User: The target is a DUF2200 domain-containing protein from Lactobacillaceae, possibly just one domain: MPKKDITQMYFNDIYPLYVKKVERKGHTQAEVDQIITWLTGYNQDSLRAILQNEITFEDFFNQAPKFNDQAKLITGTICGVKVENITDPLVQKIRYLDKLIDELAHNKQMAKILRH

The starting minibinder has 91 residues: SKKERAIDIIEYSLDNNLDQIEKELKERGVSKKRIKKIMKKLKKIVKEIKEELKDLKFEELEEKMYEAFEILLDEGLLKKLVKAILELENQ

Folding the sequences together gives this model.
């Protein structure tokens, strides 16, 4: 079987896994949403609307109102790769989100997670 | 389907966990011969898990999704798993 393509997996399926990961470390769904809205330009209302539907990672990021330019400051390893070395822009955006969620799960301060 | 998508996430996570385990073994300086032996055993275990997923109900799959996905995104857990694998191989 060919390997699964993360870009074609559904954001609405993965989002609850992000929430559970941070909640097990004493953080909140609101903090997950803060990361997502910072990264993508969605707001709480548009994020909630998206989560009521099925949307792939590809469509989720392609429809993002304003992907944050400060994301280029995100560096480090997630899923076995350095995010700054990823060449596929869509895969890189997915791994940026993964990296920030992992930082929250490891108790990095939100002020440091949200790059500036 | 909901069940099929859950299985896809588990399989994706397990396959990527295998890739990361192999990479970590190389970074630790484990010999190519030992890595090949370890990865052969792990791939067989993953194959058996994948076969079992077909028989699980969605609620059981939800728990397995989280377990596999958590390792995928947590390098600390992956490194602990690799350490445990090496300790068991030495017995």
């Amino acid at each position: 079987m060919p390997k699964k393509d993360i870009t074609q997996m559904y954001f609405n399926d993965i989002y609850p896994l992000y929430v559970k990961k941070v909640e097990r470390k004493g953080h909140t769904q609101a903090e997950v949403d803060q990361i997502i809205t910072w990264l993508t330009g969605y707001n709480q209302d548009s994020l909630r609307a998206i989560l009521q539907n099925e949307i792939t990672f590809e469509d989720f990021f392609n429809q993002a109102p304003k992907f944050n330019d400060q994301a280029k400051l995100i560096t480090g390893t997630i899923c076995g790769v350095k995010v700054e070395n990823i060449t596929d822009p869509l895969v890189q955006k997915i791994r940026y989100l993964d990296k920030l969620i992992d930082e929250l799960a490891h108790n990095k301060q939100m002020a440091k997670i949200l790059r500036h | 389907s909901k069940k099929e998508r859950a299985i896809d996430i588990i399989e994706y996570s397990l396959d990527n966990n295998l890739d990361q385990i192999e990479k970590e073994l190389k970074e630790r300086g484990v010999s190519k011969k030992r890595i090949k032996k370890i990865m052969k055993k792990l791939k067989k275990i993953v194959k058996e898990i994948k076969e079992e997923l077909k028989d699980l109900k969605f609620e059981e799959l939800e728990e397995k999704m989280y377990e596999a996905f958590e390792i995928l995104l947590d390098e600390g857990l992956l490194k602990k798993l690799v350490k445990a694998i090496l300790e068991l191989e030495n017995q």

Where does it sit?

Model: It covers the target's helical residues I14, L17 and Y18 and its T77–G80 loop, with charged target residues such as K21 nearby. All structures and binding changes here are predictions, not measurements. Mutations are in the binder, and each design is built on and compared with the reference, the best so far.

User: Does K23I weaken binding?

Model: Yes, greatly, in the prediction. Lysine hydrogen-bonds to the target's G80 backbone, which isoleucine's side chain cannot do. Binder Y66 also loses its packing against target K21.

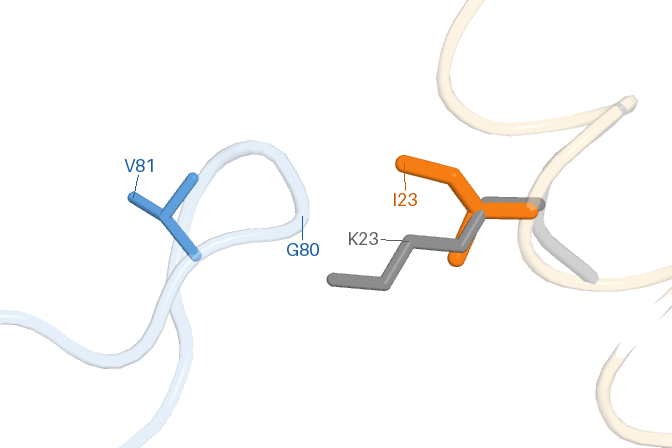
K23I beside target G80 and V81, with the old side chain gray, the new orange and target residues blue. Each close-up shows one of several predicted models, with close polar atoms joined by dashes; the text counts only contacts that most of the models share.

User: How would you describe the impact of E11D, Y12K, L73F and E75Q?

Model: Strongly negative, the prediction says. Binder Y12 lies against target K4, I6 and M9 and hydrogen-bonds to target R95; lysine trades all that for target P2. Binder D8 and D19 lose their salt bridges, and F73 misses target Y18. No single mutation can be blamed.

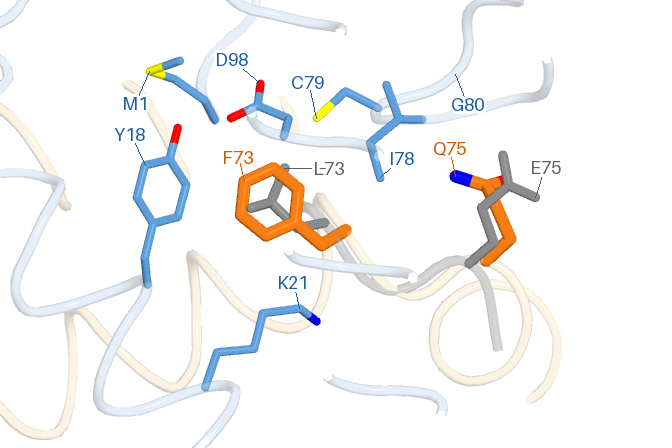
L73F and E75Q among target Y18, K21, I78 and C79.

User: In which direction does D8G push binding?

Model: Nowhere; predicted binding stays put. Glycine gives up packing and a salt bridge with target K4, suggesting that pairing is dispensable. The reference keeps D8.

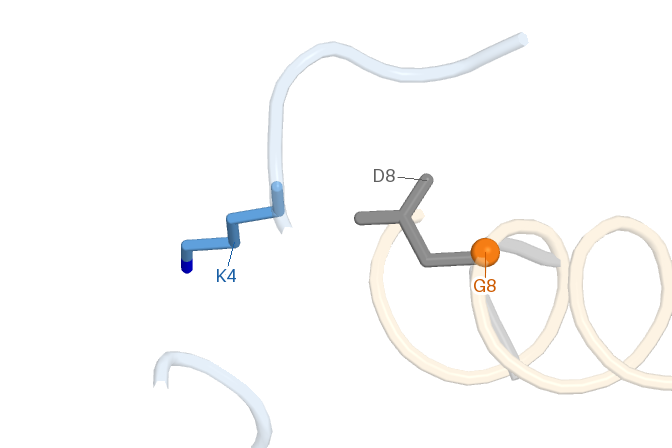
D8G beside target K4.

User: Does D19N weaken binding?

Model: No, computed binding looks unaffected. Neutral asparagine drops the salt bridge to target K3, which apparently contributes little. The mutation is not kept.

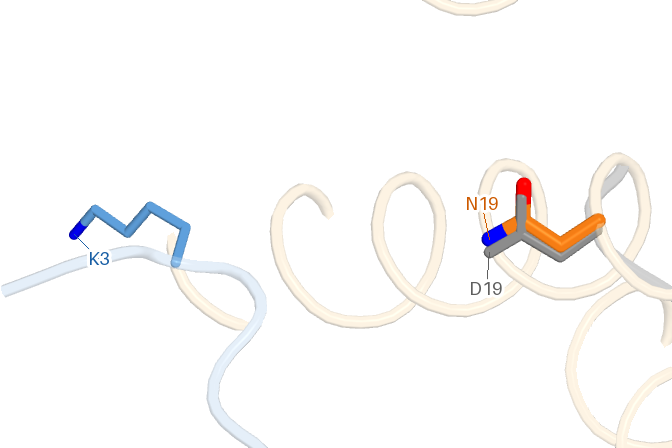
D19N beside target K3.

User: What is the impact of Y12F, Q20L, F69K and E70L?

Model: Very negative, as modelled. The binder cannot be placed reliably, so its new contacts are unknown. Plausibly, lysine suits target I14, L17 and Y18 poorly compared with the hydrophobic F69 ring, while Y12F and Q20L remove hydrogen-bonding groups.

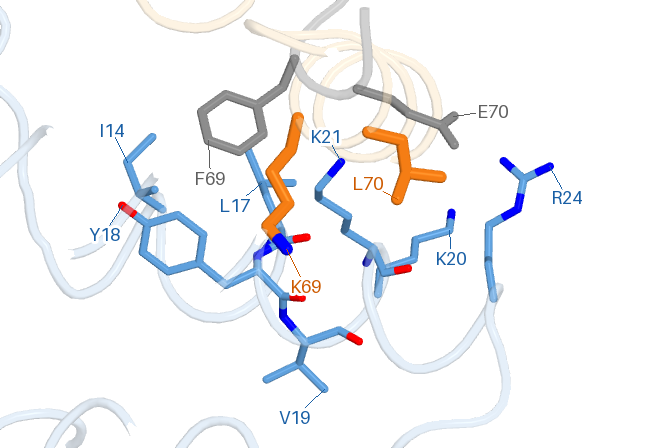
F69K and E70L overlaid on the reference pose, near target I14, L17, Y18 and K21.

User: Which way does D74L push binding?

Model: Sharply downward, in the prediction. Aspartate forms salt bridges with target K21 and K25 and a hydrogen bond with target H106, apparently outweighing repulsion from target D102. Leucine only grazes target K21, and binder Q20 and K23 lose their hydrogen bonds to target G80.

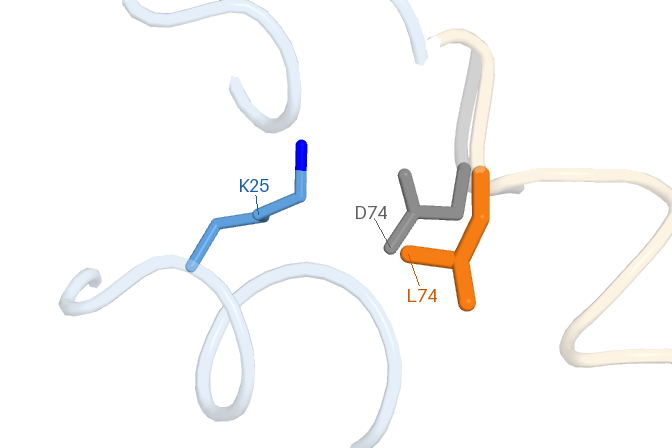
D74L near target K25, with the old binder overlaid on the new pose.

User: Do R5K, K23Q, D74E and E75N weaken binding?

Model: Yes, a large loss is predicted. Binder K5 keeps arginine's salt bridges to target D13 and E54, but not its packing on target Y10. Binder E74 loses the bridges to target K21 and K25, and binder Q23 releases target G80. Preserving charge may not suffice when shape changes, though the effects are entangled.

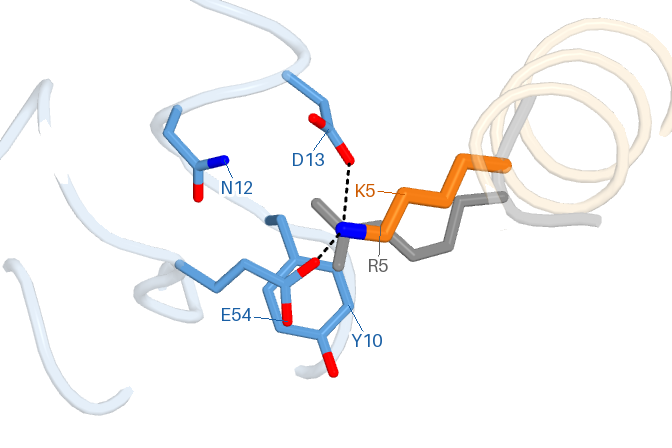
R5K among target Y10, D13 and E54.

User: How would you describe the impact of Y12L, Q20K, E70A and E75H?

Model: Heavily negative, by the computation. Leucine still meets target I6 and M9 but loses tyrosine's contacts with target K4 and R95. Lysine stays against the target loop without glutamine's backbone hydrogen bond, and histidine leaves target T77. Lost hydrogen bonds may explain part of the drop.

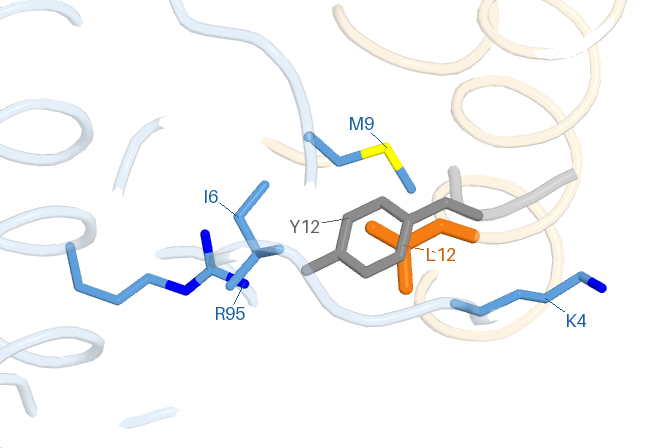
Y12L among target K4, I6, M9 and R95.

User: In which direction do Y66V, L72Y, L73F and E75K push binding?

Model: Far downward, as predicted. Binder Y72 gains a hydrogen bond to target R95, but the small valine loses target K21 and R24, phenylalanine loses target Y18 and I78, and lysine loses target T77. Together, these losses probably outweigh the gain.

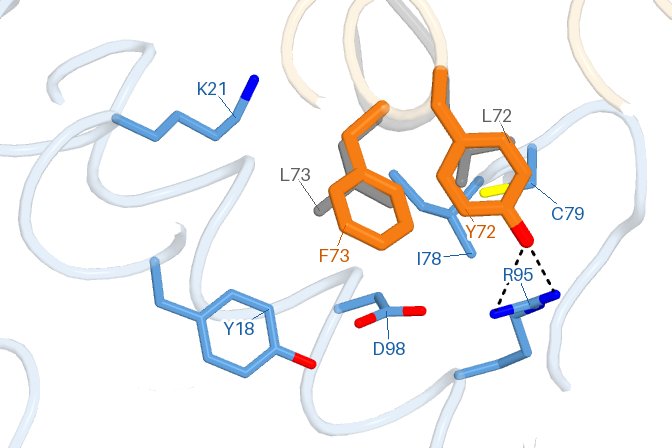
L73F and L72Y among target Y18, I78, C79 and R95.

User: Do D8N, D19S, D74L and E75M weaken binding?

Model: Yes, predicted binding falls steeply. No trustworthy pose emerges. All four mutations remove negative charge, including the partners of target K3, K4, K21 and K25. D74L is a likely contributor, given its effect alone.

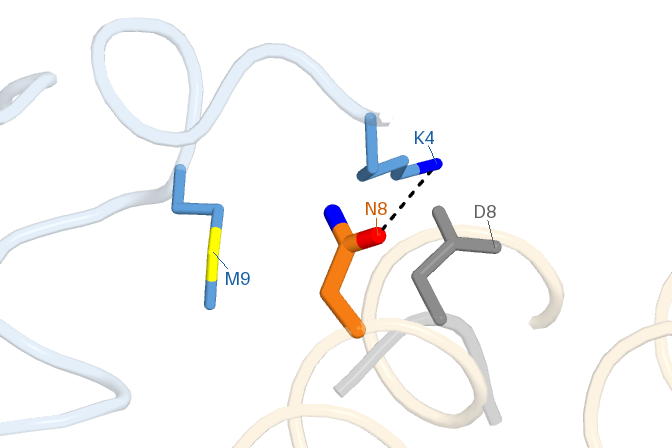
D8N beside target K4 and M9.

User: What is the impact of K23I, Y66F, E70D and E75P?

Model: Positive, the prediction says, and this design becomes the reference. Binder F66 keeps tyrosine's packing on target K20, K21 and R24 and adds target L17. Binder D70 makes a salt bridge and a backbone hydrogen bond with target K21, which glutamate only brushed. Binder I23 and P75 touch the target lightly. The helix 3 gains may explain the result, but none is isolated, and K23I is carried along despite faring badly alone.

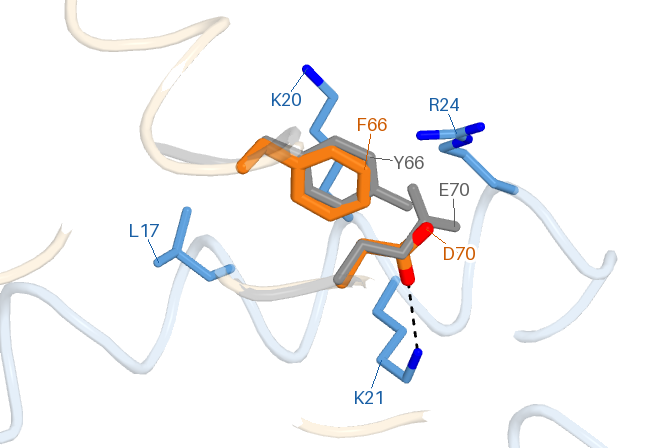
Y66F and E70D among target L17, K20, K21 and R24.

User: Which way do I9D, M65E, F69L and L73I push binding?

Model: Steeply downward, as computed. The binder's placement becomes uncertain. In the reference, these positions cover target I14, L17, Y18 and I78, so adding charges and reshaping the hydrophobic side chains probably spoils a close, nonpolar fit.

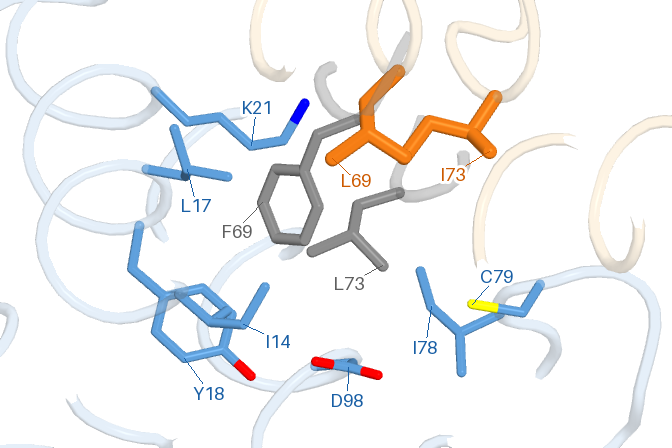
L73I and F69L overlaid on the reference pose, near target I14, L17, Y18 and I78.

User: Does N16G weaken binding?

Model: No, it is predicted to strengthen it, and G16 joins the reference. Asparagine only skims target C79 and R95, and glycine makes no lasting contact, so the contacts do not explain the gain.

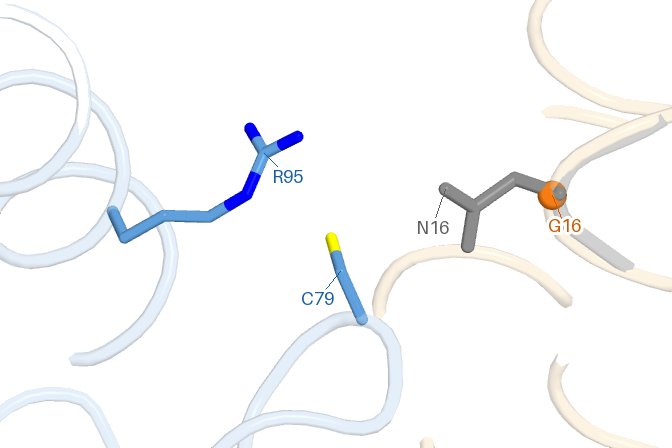
N16G near target C79 and R95.

User: How would you describe the impact of R5Q, Y12R, F66S and L72Y?

Model: Strongly negative, as modelled. Glutamine forfeits the salt bridges to target D13 and E54, arginine keeps only target M9 among tyrosine's partners, and serine swaps broad aromatic packing for a hydrogen bond to target R24. Binder Y72 again bonds to target R95, apparently without compensating.

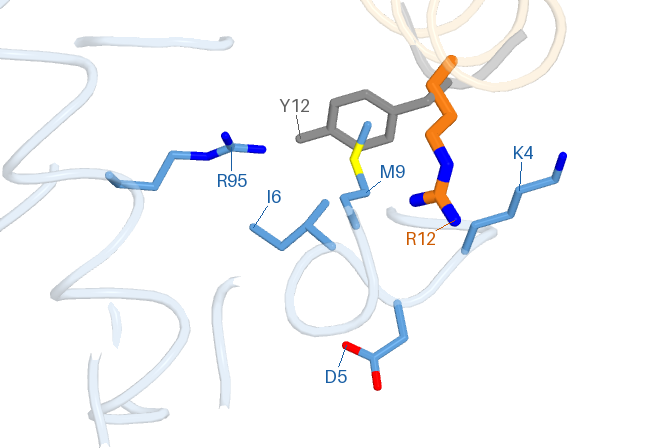
Y12R among target K4, I6, M9 and R95.

User: In which direction does K57S push binding?

Model: Nowhere much, in the prediction. Neither side chain at this binder loop position holds on to the target, and the reference stands.

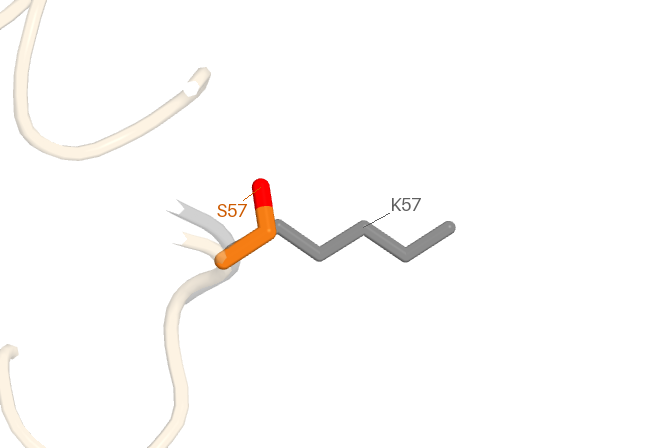
K57S, with no target residue close enough to draw.

User: Do D8G, R34K, K37R and L42A weaken binding?

Model: No, expected binding is about the same. The salt bridge to target K4 again seems expendable, and the other mutations lie in helix 2, without stable target contacts before or after. None is kept.

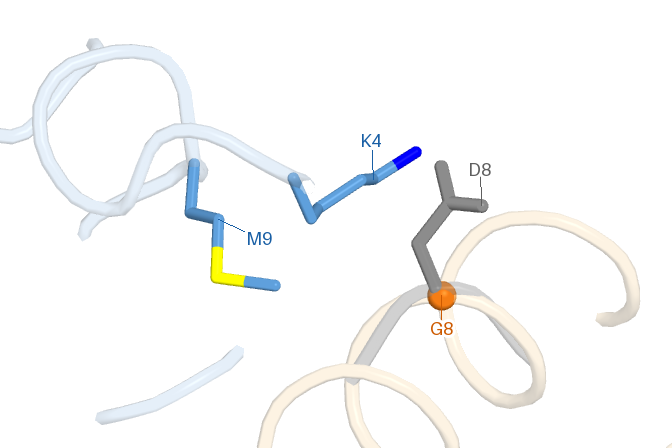
D8G near target K4 and M9.

User: What is the impact of Q20S?

Model: Negligible, the prediction suggests, so Q20 stays. Serine loses glutamine's packing on target C79 and G80 but keeps the hydrogen bond to that glycine's backbone, which may be what matters more.

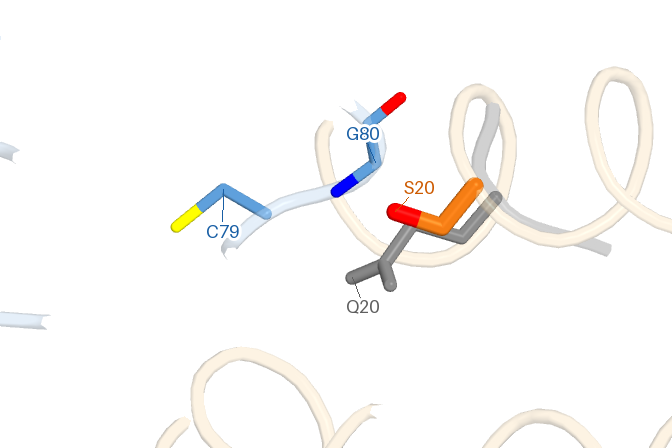
Q20S beside target C79 and G80.

User: Which design comes out best?

Model: The one carrying N16G, K23I, Y66F, E70D and E75P, predicted to bind better than the start: SKKERAIDIIEYSLDGNLDQIEIELKERGVSKKRIKKIMKKLKKIVKEIKEELKDLKFEELEEKMFEAFDILLDPGLLKKLVKAILELENQ

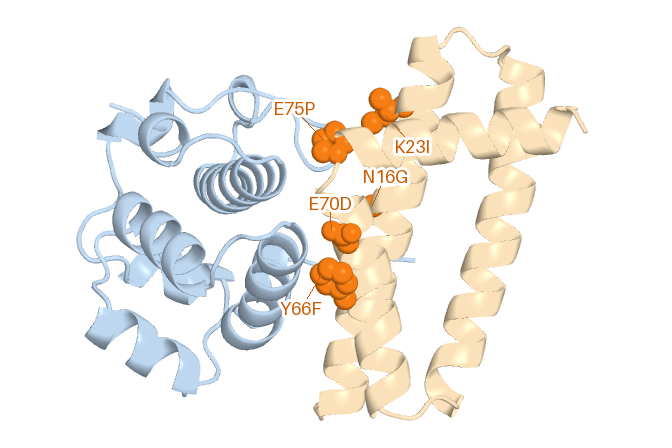
The final complex, with the target pale blue, the binder pale orange and side chains changed from the start as orange spheres.

User: What does this target want from a binder?

Model: The predictions favor a hydrophobic center, with binder I9, M65, F66, F69 and L73 covering target I14, L17, Y18 and I78. Around it, they favor binder aspartates at 70 and 74 facing target K21, arginine at 5 for target D13 and E54, and tyrosine at 12 to pack while bonding to target R95. Binder position 20 seems to suit a hydrogen-bond donor for target G80, and position 16 favors glycine over asparagine.

They argue against leucine at 74, isoleucine at 23 on its own, charges in the hydrophobic center, and replacing the rings at 12 or 66 with nonaromatic side chains. The salt bridges from binder D8 and D19 each look optional. Much of this rests on grouped mutations, so the preferences at 16 and 74 have the most direct support.